Side-chain swaps in a nanobody against a yippee-like protein

The target is a eukaryotic yippee-like protein, possibly a single domain of it, and the binder is a nanobody of 117 residues.

Target sequence: MGRLFVETLSGPKIFKCKCCKVDFASHDDIVSKDFQGRFGRAYLFRNVVNVSLGPIEERELISGLHTVNDIYCSSCQQILGWRYEKAYEPSQKYKEGMYILEKERMLKEGW

Starting nanobody: QVQLQESGGGLVQPGGSLRLSCAASGSVPDNIVMGWYRQAPGKQREPVAISYDETYFKYAEPVKGRFTISRDNAQNKVYLQMNSLKPEDTAVYYCWLLILATNTNSWGQGTQVTVSS

This is the structural model for those sequences.
Amino acid sequence: MGRLFVETLSGPKIFKCKCCKVDFASHDDIVSKDFQGRFGRAYLFRNVVNVSLGPIEERELISGLHTVNDIYCSSCQQILGWRYEKAYEPSQKYKEGMYILEKERMLKEGW
Amino acid sequence: QVQLQESGGGLVQPGGSLRLSCAASGSVPDNIVMGWYRQAPGKQREPVAISYDETYFKYAEPVKGRFTISRDNAQNKVYLQMNSLKPEDTAVYYCWLLILATNTNSWGQGTQVTVSS
């Protein structure tokens, strides 16, 4: 994989890739810290950068049936979590278009 | 427990306006998401407008440009200004609140909005 243009976020509290240190998300974009990913706690973000989307898949989650895309660091290809495409349960639709990043995949630098 | 009370529904002609209000009472914590859903007869309840905080809002595509959500965190109230109403907007409108710390939903009893000539 060749080098890609890497987007840089502004602000004091930025989550970064644990492996390659590219920016992913601002702390200000956290919607919830009480989510669960594949391998542990995850944060729900309303926006992220420097990620690539995998194919849309149907997935039965604890909160019900969803369609999701797995998401990957666009620089180092580490799997990070997923993006919610559709929630079939009405009470879950608030997270459509938002991203889960697993805590174990993120680094807080300088804060 | 959180209780939600809606008001402001009614009958209007196409092109008219209504403003819905919802007050949250009881043990309302910090860091809540509030919004409006609607359910037309024979359809599933669906989101209309969601206020994630005082500055970040999302709207369903059919209502963009016509509906405006606003929020008063000091009074734990959320409002929906509905302009240019169409017959397709006819539904029961429900206030909705999510407590982020516990991932707990609360719903109001609903208020009927009917758009008819």

The site on the target combines helical residues P90, S91, K93 and Y94, strand residue M98, and loop residues including V31, D34, F35, R46 and E96. Numbering runs sequentially along each chain and follows no antibody scheme. All structures and outcomes here are computed predictions, and none has been measured. The starting nanobody has no reliably modelled placement on the target, and each round is compared with the best design so far.

Q: Round 1 tries Y56E in the binder's CDR2. What does an acid in place of tyrosine do?

A: Predicted affinity falls. The swap replaces a broad ring with a negative charge, but neither version docks reliably, so contacts cannot explain the drop.

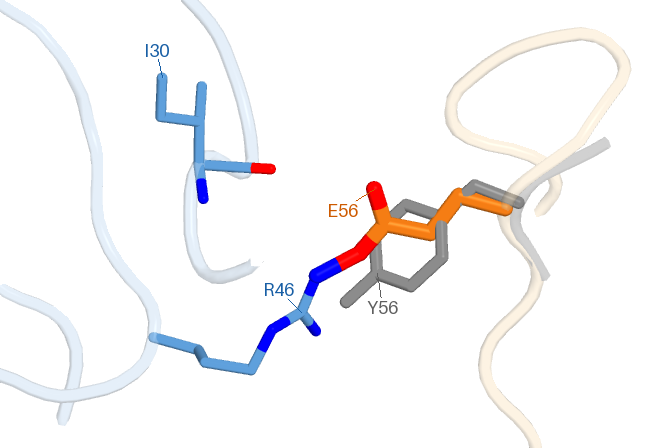
Y56E near target I30 and R46, with the old binder laid onto the new pose, the old side chain gray, the new one orange and target residues blue. These views use one predicted model apiece and draw its polar contacts as dashes; a bond that most other predictions lack is treated as absent in the text.

Q: Round 2 makes two CDR2 swaps, Y56F/K58W. How does the pair fare?

A: The modelled interaction gets weaker. Position 56 loses a hydroxyl, while 58 trades a flexible amine for a bulky ring. Placement stays uncertain, and this round alone cannot say which swap is responsible.

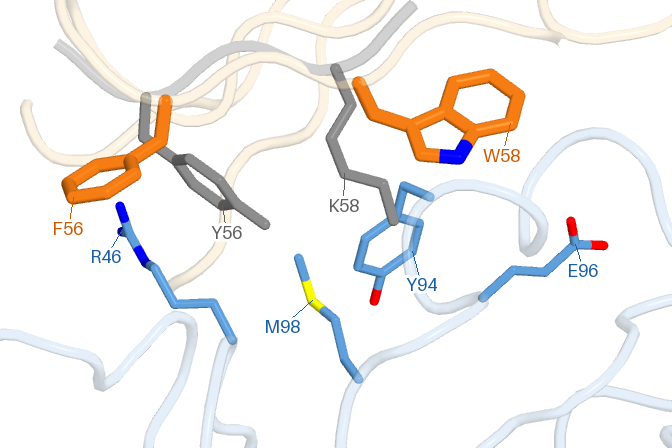
Y56F/K58W with target R46, Y94, E96 and M98.

Q: What happens in round 3, when A101Y enlarges a CDR3 side chain?

A: Predicted affinity falls. Tyrosine offers far more surface than alanine, but with no dependable pose for either, the cause is unknown.

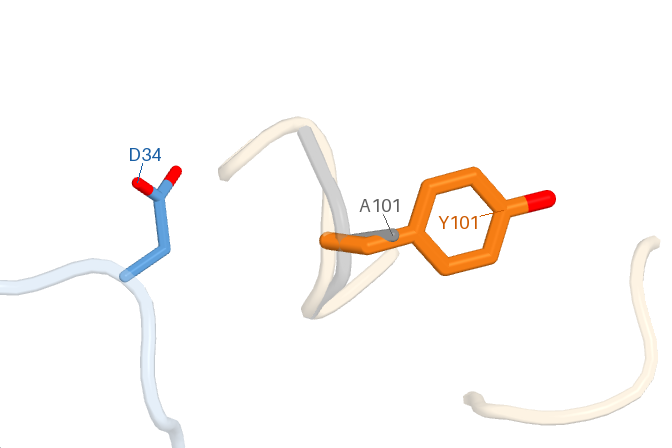
A101Y with target D34.

Q: Round 4 places aspartate in CDR2 with Y56D. What follows?

A: The modelled interaction weakens, and docking remains unresolved. Both acids have now fared worse than tyrosine, which suggests that negative charge is a poor substitute for the ring.

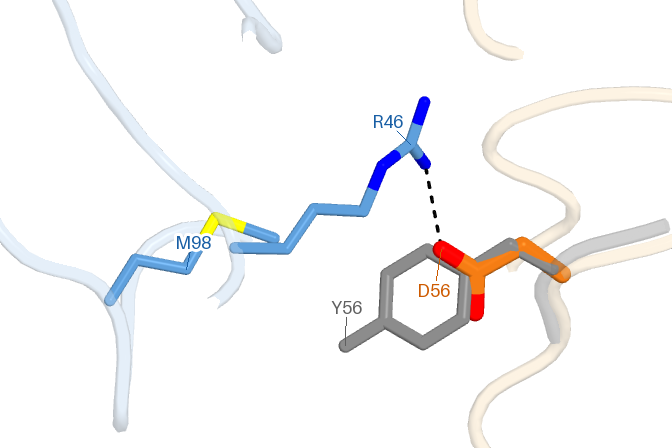
Y56D with target R46 and M98.

Q: Round 5 tries Y56F alone. What is the effect of removing the hydroxyl?

A: Predicted affinity rises, and Y56F is carried forward. A credible pose emerges, with binder F56 resting against target R46 and M98. An aromatic ring suits both the flat end of arginine and the nonpolar methionine, and tyrosine's hydroxyl may have been awkward to bury there. This also points to K58W as the harmful swap in round 2.

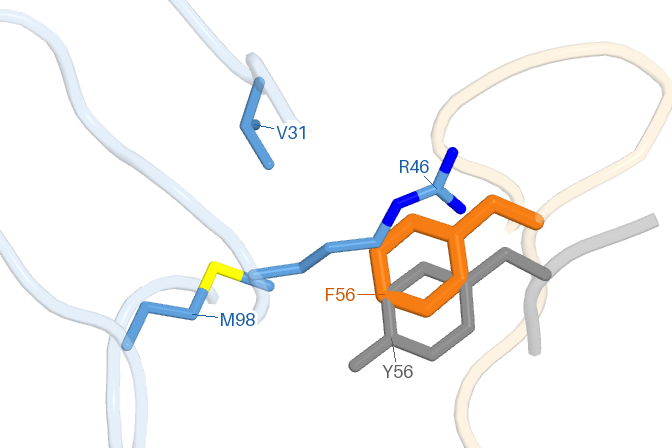
Y56F with target V31, R46 and M98.

Q: In round 6, Y52K puts lysine in CDR2. How does the design respond?

A: The modelled interaction gets much weaker. Binder Y52 lies against target Y94 and M98 and hydrogen-bonds to the backbone of Y94, whereas the lysine version has no trustworthy pose. A thin, charged chain probably cannot supply that combination of flat surface and well-placed polar group.

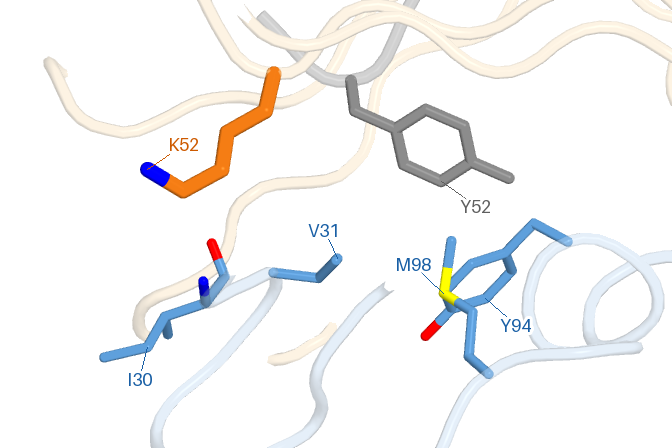
Y52K with target I30, V31, Y94 and M98.

Q: Round 7 removes a CDR2 side chain with F56G. What is the result?

A: Predicted affinity falls sharply. The ring that touched target R46 and M98 is gone, and the binder no longer docks reliably. Glycine likely leaves a gap and may also loosen the loop.

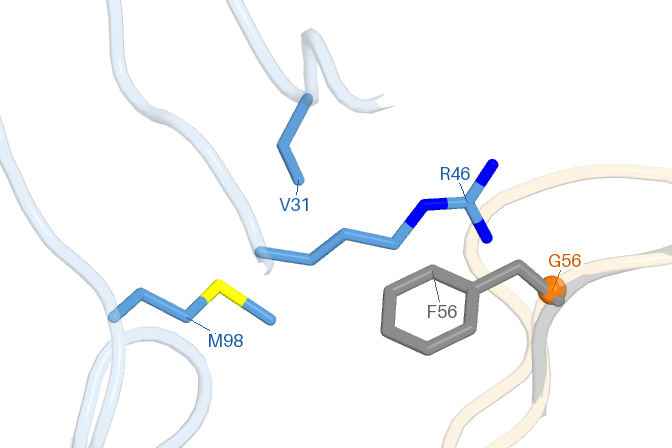
F56G laid onto the earlier design's pose, with target V31, R46 and M98.

Q: Round 8 combines V33L in CDR1 with D53S in CDR2. What do they do together?

A: The modelled interaction gets much stronger, and both swaps are kept. Binder V33 has no consistent contact with the target, while the longer L33 reaches target Y94, whose ring suits a nonpolar neighbor. Position 53 makes no lasting contact as either aspartate or serine. The leucine contact is a plausible cause, but removing a negative charge may matter too, and neither swap is tested alone.

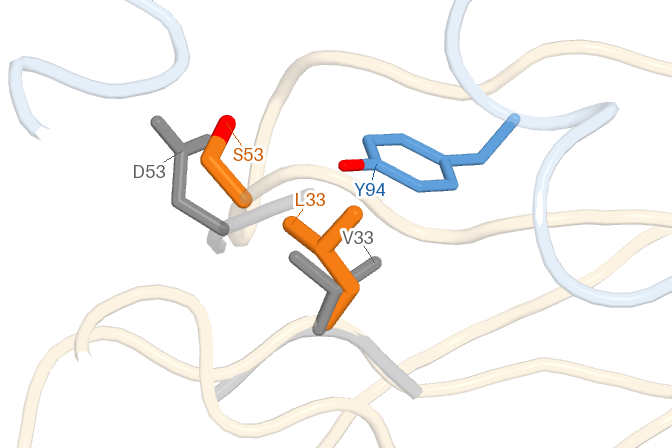
V33L/D53S with target Y94.

Q: What does the branched side chain of F56I do in CDR2 in round 9?

A: Predicted affinity falls a long way. Binder I56 still touches target R46 but loses the contact that F56 makes with M98. Isoleucine is hydrophobic, yet apparently too short or too differently shaped to span the two.

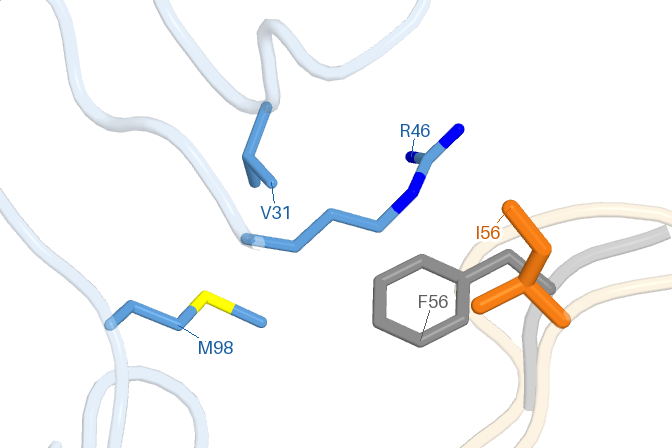
F56I with target V31, R46 and M98.

Q: Round 10 tries a positive charge at the same position, F56R. How does it compare?

A: The modelled interaction is far weaker. The ring's contacts with target R46 and M98 give way to an uncertain pose. Arginine has length, but it would bring a like charge close to R46 and offer M98 a less oily partner.

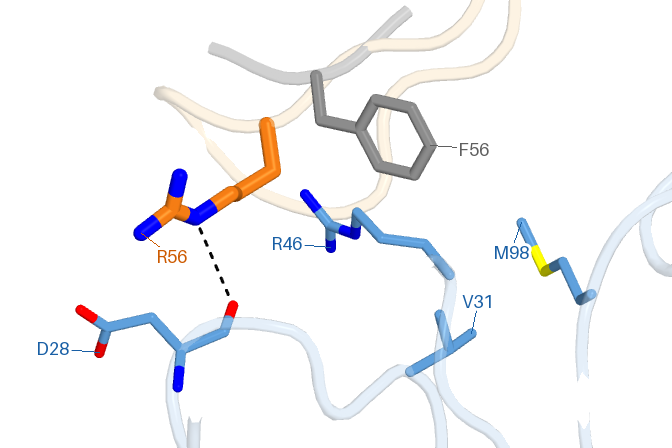
F56R with target D28, V31, R46 and M98.

Q: Round 11 changes CDR2 with F56E/K58H. Which way does the prediction move?

A: Predicted affinity drops steeply, and reliable docking is lost. The pair removes both the F56 ring beside target R46 and M98 and the binder's K58, which hydrogen-bonds to the backbone of target E96. Glutamate could in principle pair with R46, but no such benefit shows. The loss cannot be divided between the swaps.

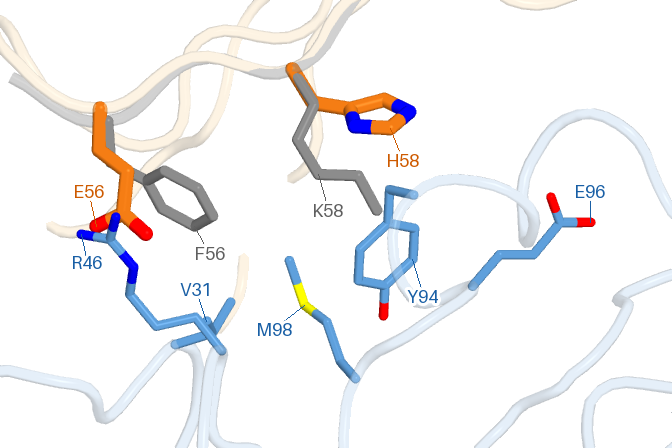
F56E/K58H laid onto the earlier design's pose, with target V31, R46, Y94, E96 and M98.

Q: How does leucine fare in CDR2 when round 12 tries F56L?

A: The modelled interaction weakens greatly. Like isoleucine, binder L56 keeps target R46 and loses M98. The shared pattern suggests that this position needs the reach and flat face of a ring as well as hydrophobicity.

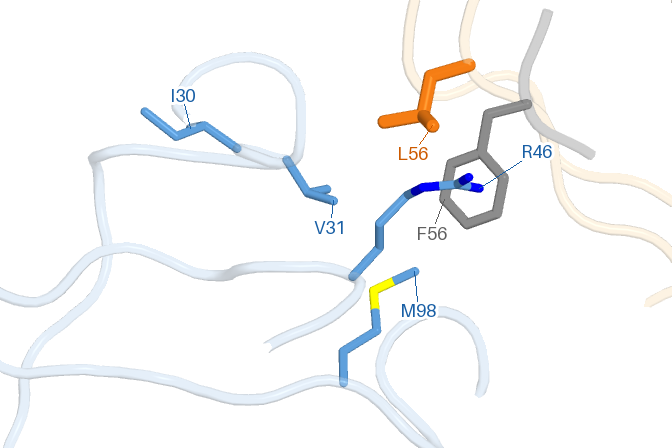
F56L with target I30, V31, R46 and M98.

Q: Round 13 exchanges aromatics in CDR3 with W96Y. What comes of it?

A: Predicted affinity is essentially unchanged, and tryptophan stays. Binder W96 leans on target Y94, while Y96 instead touches target S91 and hydrogen-bonds to its backbone. The contacts gained seem to offset the one given up.

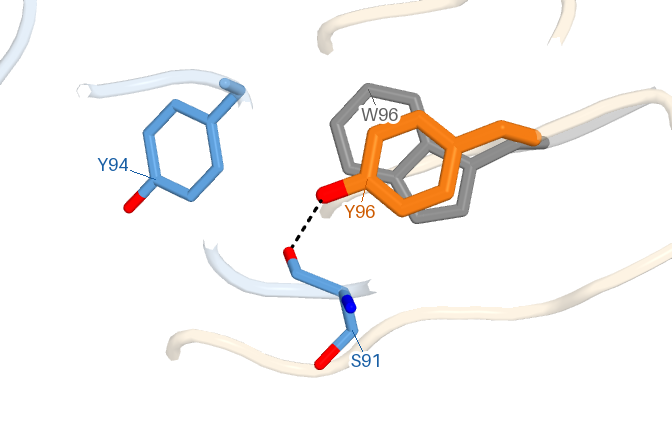
W96Y with target S91 and Y94.

Q: Round 14 pairs F56M in CDR2 with N105L in CDR3. What is the outcome?

A: Predicted affinity falls heavily, and the pose becomes uncertain. Flexible methionine replaces the ring that meets target R46 and M98, and leucine replaces an asparagine that only grazes target S91. Earlier results make position 56 the likelier cause, but N105L may contribute.

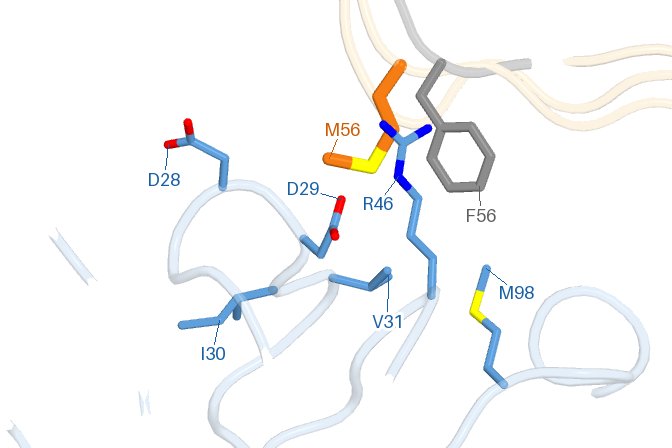
F56M with target D28, D29, I30, V31, R46 and M98.

Q: In round 15, Y52W gives CDR2 a larger ring. What does that do?

A: The modelled interaction gets much weaker. In the best design so far, binder Y52 sits against target V31, Y94 and M98 and hydrogen-bonds to the Y94 backbone, while W52 yields no dependable placement. Tryptophan is bulkier and lacks the hydroxyl. Taken with Y52K, this suggests a close fit to tyrosine's shape and hydrogen bonding.

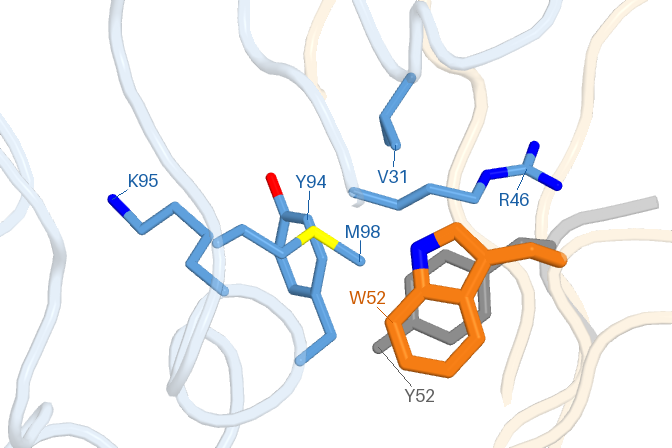
Y52W with target V31, R46, Y94, K95 and M98.

Q: Round 16 joins K58M in CDR2 with L98D in CDR3. How does this design compare?

A: Predicted affinity falls by a wide margin, and the model cannot place the binder with confidence. Methionine lacks the amine that likely gives K58 its hydrogen bond to the target E96 backbone. Aspartate puts a charge where binder L98 lies against target Y94. Either swap could account for the loss.

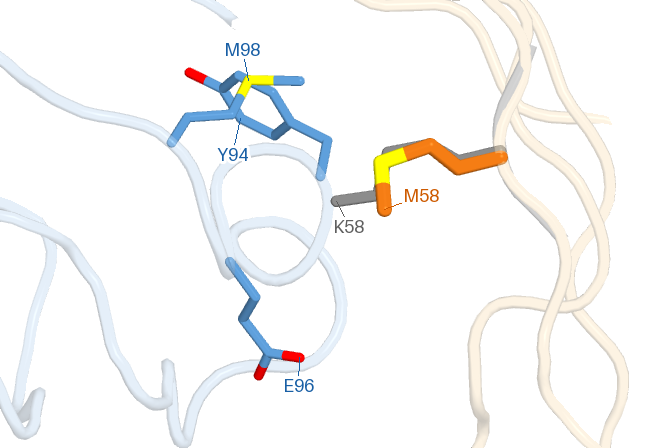
K58M laid onto the earlier design's pose, with target Y94, E96 and M98.

Q: What is the effect of N31R, in the binder's CDR1, in round 17?

A: The modelled interaction is much weaker. Neither the asparagine nor the longer, charged arginine touches the target consistently, so the contacts do not explain this result.

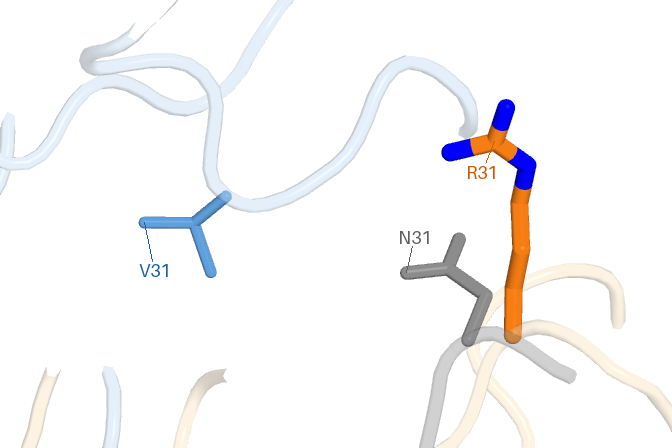
N31R with target V31.

Q: Round 18 puts a ring in CDR3 with N103F. What happens?

A: Predicted affinity rises, and the swap is kept. Binder N103 only brushes target Q92 and Y94, whereas F103 settles against target D34 and F35. The gain probably comes from covering more of this loop, with F35 providing an aromatic partner.

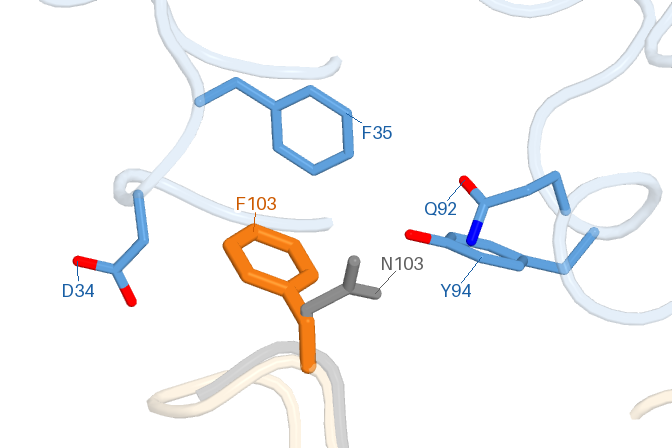
N103F with target D34, F35, Q92 and Y94.

The best design overall carries V33L/D53S/Y56F/N103F. Its predicted affinity is far above that of the start, and its interface is modelled with confidence.

Final nanobody: QVQLQESGGGLVQPGGSLRLSCAASGSVPDNILMGWYRQAPGKQREPVAISYSETFFKYAEPVKGRFTISRDNAQNKVYLQMNSLKPEDTAVYYCWLLILATFTNSWGQGTQVTVSS

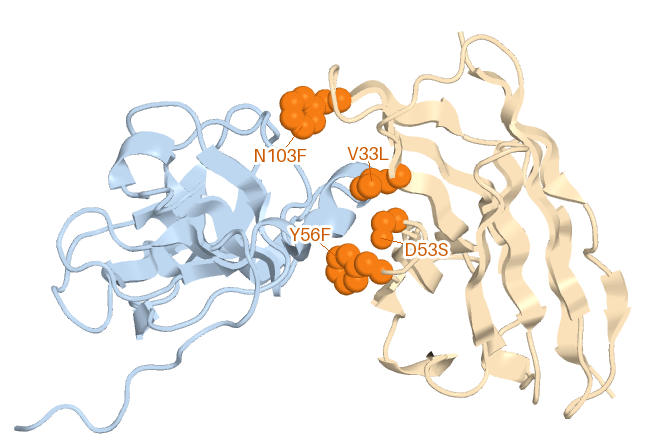
The whole final complex, with the target pale blue, the binder pale orange and the side chains that differ from the start as orange spheres.

The predictions favor a binder that surrounds target Y94 with nonpolar and aromatic side chains, here L33, I50, Y52, W96 and L98. Binder position 52 does best as tyrosine, which also hydrogen-bonds to the Y94 backbone, while position 96 accepts tryptophan or tyrosine. Phenylalanine is favored at 56, spanning target R46 and M98, and at 103, against target D34 and F35. Lysine at 58 bonds to the target E96 backbone, and every design replacing it fares worse, though always alongside another swap. Serine at 53 is supported only together with L33. The binder's framework also takes part, untested by any swap: Y37 touches target P90 and hydrogen-bonds to its backbone, P47 meets K93, and W107 meets S91.

The predictions disfavor charged, aliphatic or absent side chains at binder position 56, lysine or tryptophan at 52, and arginine at 31. Above all, they favor rings of the appropriate size and polarity, since even another hydrophobic residue can greatly weaken the modelled interaction.